A binder at this site had to satisfy a chemically mixed surface: strand backbone offering hydrogen bonds, small hydrophobic patches, and polar loops carrying both kinds of charge. The target was an FHA domain-containing protein from a Candidatus Melainabacteria bacterium, and the binder was a nanobody. All structures and binding effects here were computed, and none was measured.

Target sequence: MPNSQVYLVLSETNEMFAITCPATIGSDRKSDVVLEHPYPEPIQVSITEADGKYQAKIEQGSFKAKSKIGIFPITVWTTINGKPLKSDMPLEEGDCLKIGENIYWFTLNAHDPPV

Starting nanobody: QVQLVESGGGPVEAGGSLRLSCAASGRTSDIQLMAWFRQAPGKEREFLSVLLLGAGSTSIADSVKGRFTMSRDPAKITVYLQMNGLKPEDTAVYYCAASSSRGVNLNRPLTGFDDWGQGTQVTVSS

In silico complex, binder last:
């Protein structure tokens, strides 16, 4: 299968990550893209390509993880366009992949990196 | 575990061209990214270009876009940096870097590479 190059743009900073599918995004420092903000548990999301179509799924961890702010329990989510990533879900140009507080815009089109 | 050796640097007149080479040896099967950086005296190391080996595509820094081109030898783990229209401001030590990651932050690429060459000096005279 051919390898594909795609991009994730971190919403908070507009930093652009170039990745080759299949690629991983996660909490482990061996991930192809390492999360900038922690997730309450270990998490790994994969992005794969077949026939020009892209999909994401959680390889490790849960789309729904418990955490807290001080003593208050909260739930942290992994979603595509607000929908929980419960199984393989398509990724298309302009989609928003959220892994807790890490918000990425998915794009097939490169722009010059900020200087 | 990976050894990178740059070559092709040297003195050149302004407006001239050079082609730098970086040969990888050792445990090269895990390499997924190769990149060029440079460091001028008294400055921080600057990203120039990255090649994603799996896709065969490159990204290049705005500061050198249109003048520098990165490429690879299809038969071996060797990458090149073709530098045209050289200016005195291009004077620096040029470094090759490699990573086993399939992703790179194009805005902060320095932290994405664990294997580095020794560097090759490019000196551009006016």
């Amino acid at each position: 299968m051919p390898n594909s190059q795609v991009y994730l743009v971190l919403s908070e900073t507009n930093e652009m990550f170039a990745i080759t599918c299949p690629a991983t995004i996660g909490s482990d420092r061996k991930s192809d893209v390492v999360l900038e903000h922690p997730y309450p548990e270990p998490i790994q999301v994969s992005i794969t390509e077949a026939d020009g179509k892209y999909q994401a799924k959680i390889e490790q961890g849960s789309f729904k993880a418990k955490s807290k702010i001080g003593i208050f329990p909260i739930t942290v989510w992994t979603t595509i366009n607000g929908k929980p990533l419960k199984s393989d879900m398509p990724l298309e140009e302009g989609d928003c992949l959220k892994i807790g507080e890490n918000i990425y815009w998915f794009t097939l089109n490169a722009h010059d990196p900020p200087v | 575990q990976v050894q990178l050796v740059e070559s092709g640097g040297g003195p050149v007149e302004a407006g001239g061209s050079l082609r730098l080479s970086c040969a990888a040896s050792g445990r090269t099967s895990d390499i997924q990214l190769m990149a060029w950086f440079r460091q001028a005296p008294g400055k921080e190391r600057e990203f120039l270009s990255v090649l994603l080996l799996g896709a065969g595509s490159t990204s290049i820094a705005d500061s050198v876009k249109g003048r520098f081109t990165m490429s690879r030898d299809p038969a071996k783990i060797t990458v090149y940096l073709q530098m045209n229209g050289l200016k005195p401001e291009d004077t620096a030590v040029y470094y090759c870097a490699a990573s086993s990651s399939r992703g790179v932050n194009l805005n902060r690429p320095l932290t994405g590479f664990d294997d580095w060459g020794q560097g090759t000096q490019v000196t551009v005279s006016s």

Numbering runs sequentially along each chain, without an antibody scheme. Every swap was in the nanobody, and each trial was built on and compared with the best design so far, called the reference.

## Trial 1: positions 57 and 105

The variant changing serine 57 to phenylalanine in CDR2 and asparagine 105 to alanine in CDR3 was, as modelled, a much weaker binder. Ser57 had hydrogen-bonded to target Gln5, while Asn105 had bonded to target Glu15 and rested against Phe17. Neither new side chain could make such bonds, but without a reliable pose the two effects could not be separated.

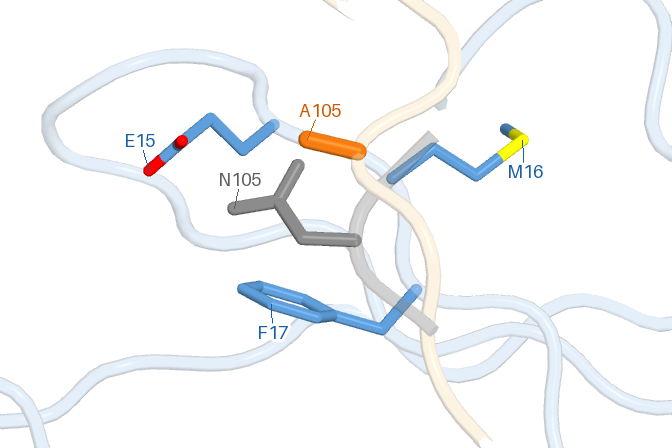
Asparagine 105 to alanine near target Glu15, Met16 and Phe17, with the old side chain gray, the new one orange and target residues blue. Here and below, any dashes link polar atoms that lie close in one sampled model; the discussion ignores those that don't recur across predictions.

## Trial 2: position 106

Changing leucine 106 to tryptophan in CDR3 greatly loosened predicted binding. Leu106 had paired its backbone with target Met16 and laid its side chain against Met16 and Ala18. The variant could not be placed with confidence, perhaps because the bulky indole did not fit where the backbones met.

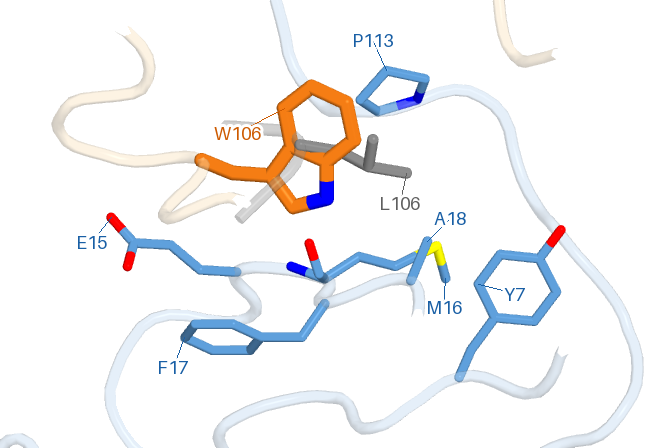
Leucine 106 to tryptophan, overlaid on the reference pose near target Tyr7, Met16 and Ala18.

## Trial 3: position 55

For alanine 55 to proline in CDR2, the computed result was a loss in binding. Ala55 had only grazed the target, whereas proline sat against its Thr20. Other contacts formed too, but the binder's Leu52 left target Ala18 and its Arg108 stopped packing on target Glu15. The rigid ring may have shifted the fit.

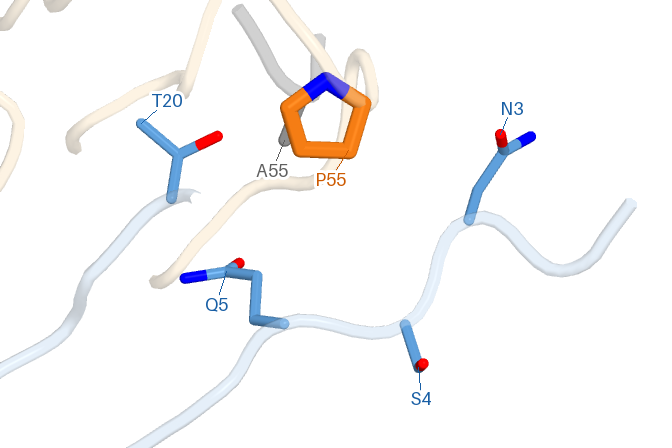
Alanine 55 to proline beside target Asn3, Ser4, Gln5 and Thr20.

## Trial 4: positions 54, 57 and 101

With glycine 54 to proline, serine 57 to phenylalanine and serine 101 to arginine, predicted affinity climbed, and this became the reference. In CDR2, Pro54 turned a glancing touch on target Thr20 into packing, and Phe57 traded its predecessor's hydrogen bond for contact with target Gln5, Tyr7 and Ala18. In CDR3, Ser101 had bonded to the backbone of target Asp32, while the longer arginine reached that of Arg29 and Ser31.

No single swap could take the credit. However, Phe57 was evidently tolerated here, which made Ala105 the likelier problem in trial 1.

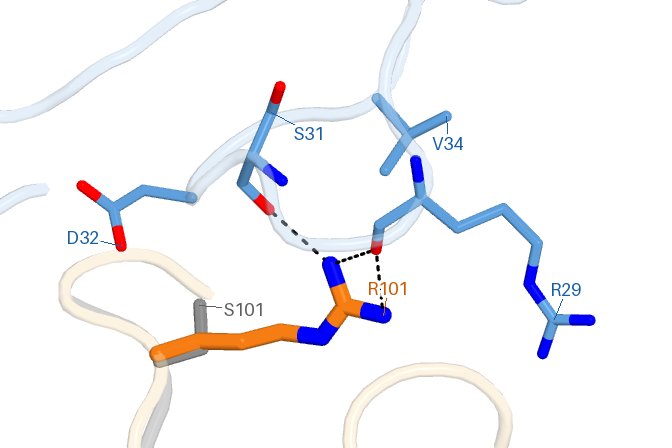
Serine 101 to arginine beside target Arg29, Ser31, Asp32 and Val34.

## Trial 5: positions 105 and 106

Modelled with the target, the variant changing asparagine 105 to glycine and leucine 106 to arginine seemed a far weaker binder, with no dependable pose. Glycine removed the amide that had bonded to target Glu15, and arginine put a charge where leucine had covered target Met16 and Ala18. Either could have unsettled CDR3.

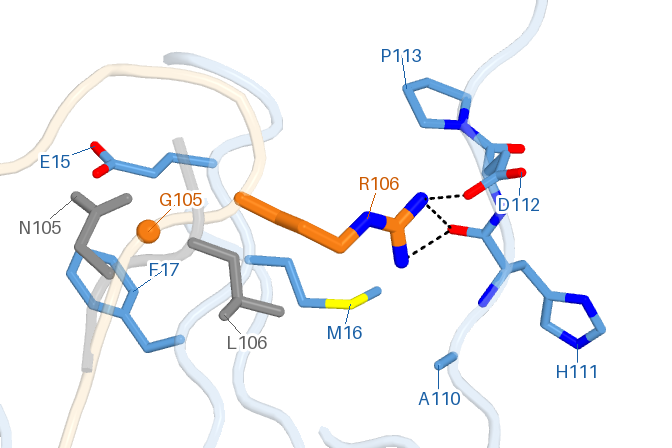
Leucine 106 to arginine and asparagine 105 to glycine near target Glu15, Met16 and Phe17.

## Trial 6: position 101

Changing arginine 101 to glycine, the model suggested, loosened binding sharply. The hydrogen bonds to the backbone of target Arg29 and Ser31 vanished, leaving only a faint touch on Asp32. Both serine and arginine had bonded to this target loop, so a side-chain donor probably mattered, although glycine may also have made CDR3 too flexible.

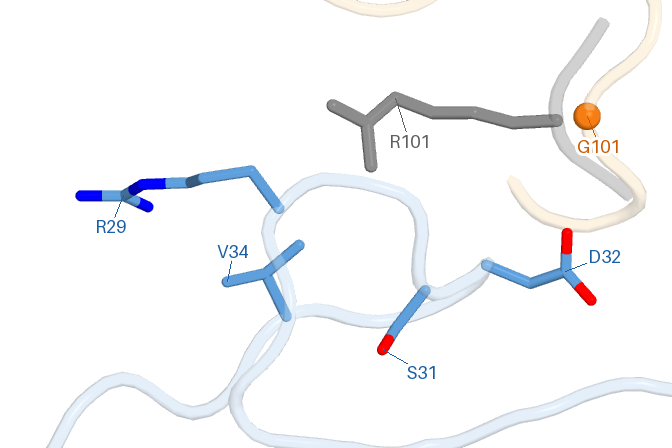
Arginine 101 to glycine beside target Arg29, Ser31 and Asp32.

## Trial 7: positions 55 and 102

For alanine 55 to glutamine with arginine 102 to lysine, predicted binding showed a gain, and both were carried into the new reference. Where alanine had hardly reached, Gln55 hydrogen-bonded to target Gln5 and Thr20 and packed against Thr20. In CDR3, Lys102 kept arginine's hydrogen bonds to target Thr20, Pro22 and Asp32, while its packing moved from Pro22 to Thr20. Glutamine made the larger change in contacts, but was not tested alone.

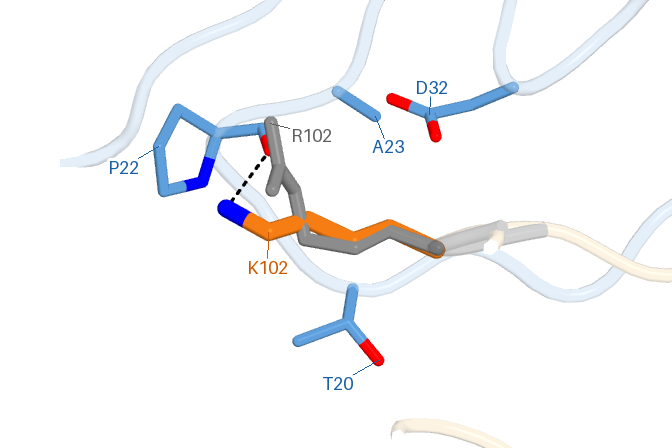
Arginine 102 to lysine among target Thr20, Pro22, Ala23 and Asp32.

## Trial 8: position 55

Where glutamine 55 to glutamate was made, predicted affinity fell steeply. Both hydrogen bonds disappeared, and glutamate merely brushed target Ser4 and Thr20. The binder's Pro54 and Lys102 also lost their packing on Thr20. Since the two side chains are nearly the same shape, the likely cause was exchanging a neutral donor for a negative charge that is costly to bury.

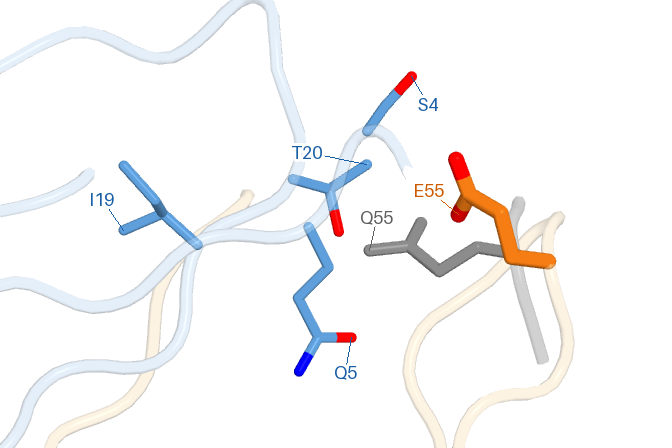
Glutamine 55 to glutamate near target Ser4, Gln5, Ile19 and Thr20.

## Trial 9: positions 57, 103 and 105

The variant combining phenylalanine 57 to leucine, glycine 103 to leucine and asparagine 105 to aspartate appeared in the model to bind far more weakly. No trustworthy pose emerged, so the causes remained guesses. Leu57 removed the ring that had lain on target Gln5 and Tyr7, Leu103 added bulk near target Ala18 and Ile19, and Asp105 risked repelling target Glu15.

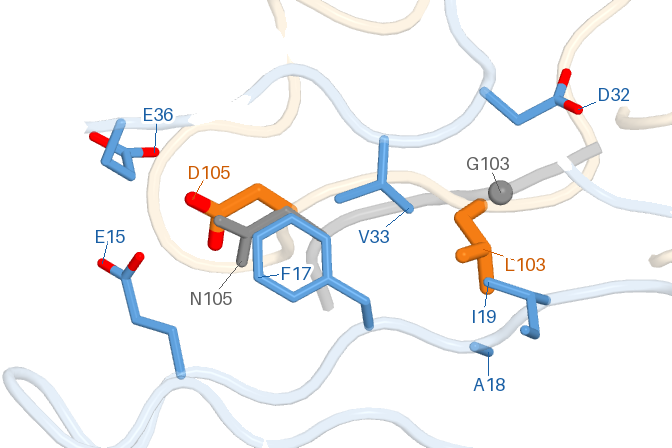
Glycine 103 to leucine and asparagine 105 to aspartate, overlaid on the reference pose near target Glu15, Phe17, Ala18 and Ile19.

## Trial 10: position 54

Changing proline 54 to isoleucine loosened the modelled binding. Both residues packed against target Thr20, but the binder's neighbouring Gln55 lost its bond to Thr20 and gained one to the backbone of target Ser4. Proline may have helped by holding CDR2 in a shape that aimed the glutamine.

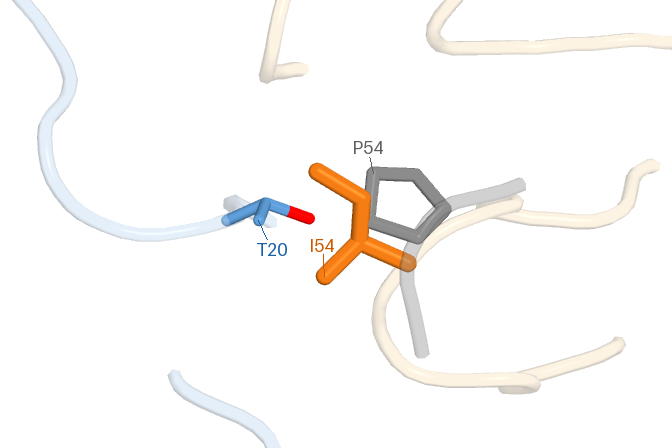
Proline 54 to isoleucine beside target Thr20.

## Trial 11: positions 57 and 102

For phenylalanine 57 to glutamine with lysine 102 to alanine, the prediction was a loss in binding. Gln57 bonded to the backbone of target Ser4 but gave up the ring's packing on Gln5 and Tyr7. Ala102 kept its main-chain bonds to target Thr20 and Asp32, which need no long side chain, but lost the bond to Pro22. The binder's Gln55 also released target Gln5. Either swap could have been responsible.

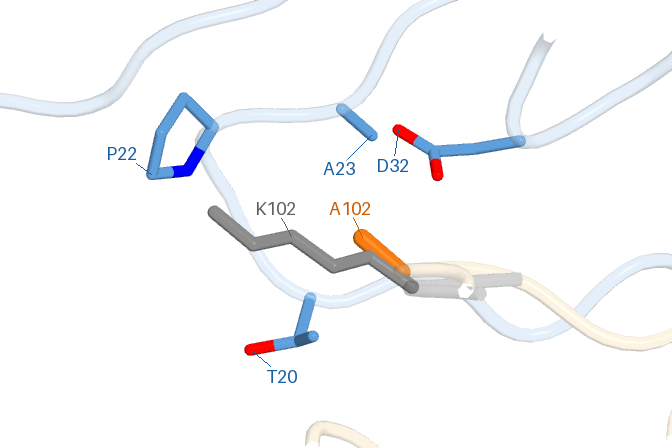
Lysine 102 to alanine among target Thr20, Pro22, Ala23 and Asp32.

## Trial 12: position 108

With arginine 108 to tyrosine in CDR3, computed affinity slipped. Arginine had formed salt bridges with target Glu15 and Glu36. Tyrosine still leaned on Glu15 but could neutralize neither, suggesting that this acidic corner needed charge as well as bulk.

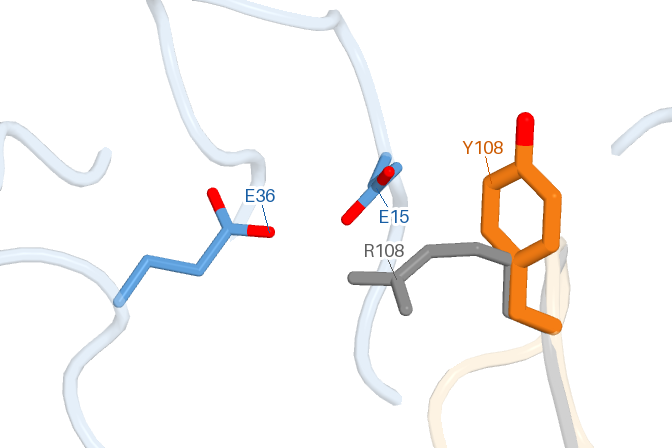
Arginine 108 to tyrosine facing target Glu15 and Glu36.

## Trial 13: positions 103, 105 and 107

The variant changing glycine 103 to methionine, asparagine 105 to phenylalanine and asparagine 107 to tryptophan was predicted to be a much weaker binder, and its position was uncertain. The asparagines had hydrogen-bonded to target Glu15 and the Met16 backbone, respectively. Three large hydrophobic groups probably crowded this closely paired stretch of CDR3 while removing its amides.

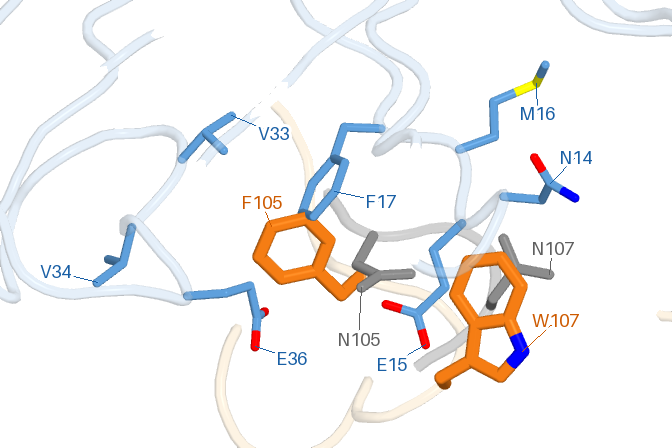
Asparagine 107 to tryptophan and asparagine 105 to phenylalanine, overlaid on the reference pose near target Glu15, Met16 and Phe17.

## Trial 14: position 101

Changing arginine 101 to glycine, now alongside Gln55 and Lys102, greatly loosened predicted binding. Arginine had still been bonding to the backbone of target Arg29 and Ser31, and this time its removal left no credible pose. The swaps from trial 7 evidently could not compensate.

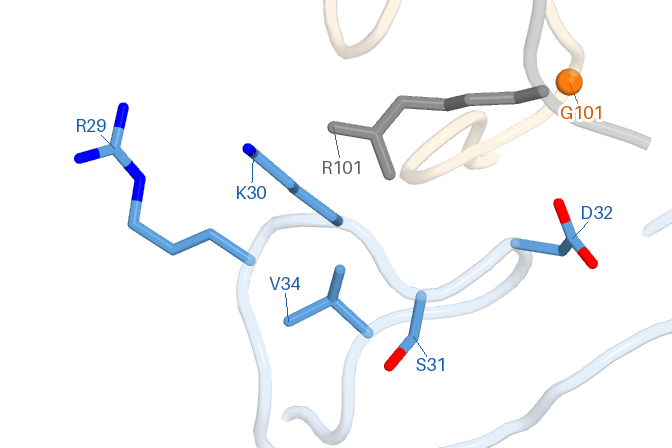
Arginine 101 to glycine, overlaid on the reference pose near target Arg29, Ser31 and Asp32.

## Trial 15: position 32

For glutamine 32 to tyrosine in CDR1, the computed result was a gain in binding, and the swap was kept. Glutamine had made no lasting contact, whereas tyrosine packed against target Thr20. The binder's Leu52 gained packing on target Gln5, Ile19 and Thr20, while its Pro54 and Gln55 stopped packing on Thr20 and Gln55 lost its bond to Gln5. The ring seemingly reorganized this patch, with gains outweighing losses.

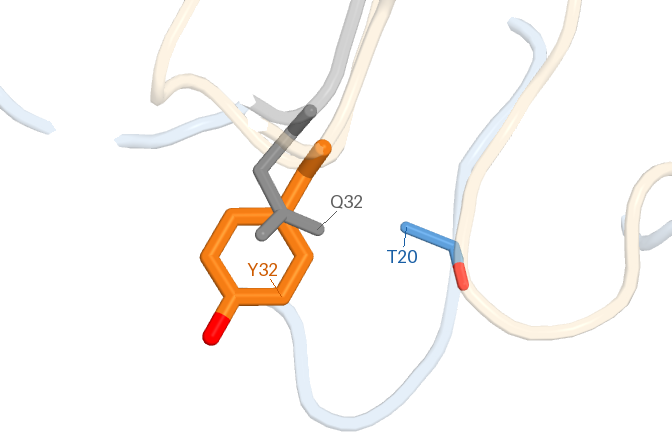
Glutamine 32 to tyrosine beside target Thr20.

## The resulting design

The trial 15 design was the best overall, with a confidently modelled interface and far better predicted binding than the start. It carried Tyr32, Pro54, Gln55, Phe57, Arg101 and Lys102.

Final nanobody: QVQLVESGGGPVEAGGSLRLSCAASGRTSDIYLMAWFRQAPGKEREFLSVLLLPQGFTSIADSVKGRFTMSRDPAKITVYLQMNGLKPEDTAVYYCAASSRKGVNLNRPLTGFDDWGQGTQVTVSS

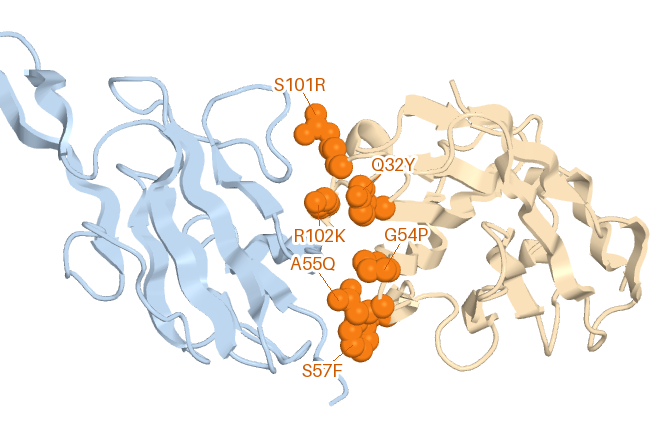
The final complex, with the target pale blue, the binder pale orange and side chains that differ from the start as orange spheres.

The predictions favored a CDR3 whose residues 102, 104 and 106 paired backbone to backbone with target Thr20, Ala18 and Met16. Along it, they favored Arg101 donating hydrogen bonds to the target's Arg29 to Ser31 loop, a moderately sized hydrophobe at 106, and a positive charge at 108 for target Glu15 and Glu36. Gly103, Asn105 and Asn107 looked worth keeping, though each was changed only in combination.

Around target Thr20, the models preferred an aromatic ring at binder position 32, Leu52 packing, proline at 54 and a neutral amide at 55, with Phe57 covering the target's Asn3 to Gln5 stretch. They disfavored glycine at 101, proline or a negative charge at 55, an uncharged ring at 108, and extra bulk along the paired CDR3 strand.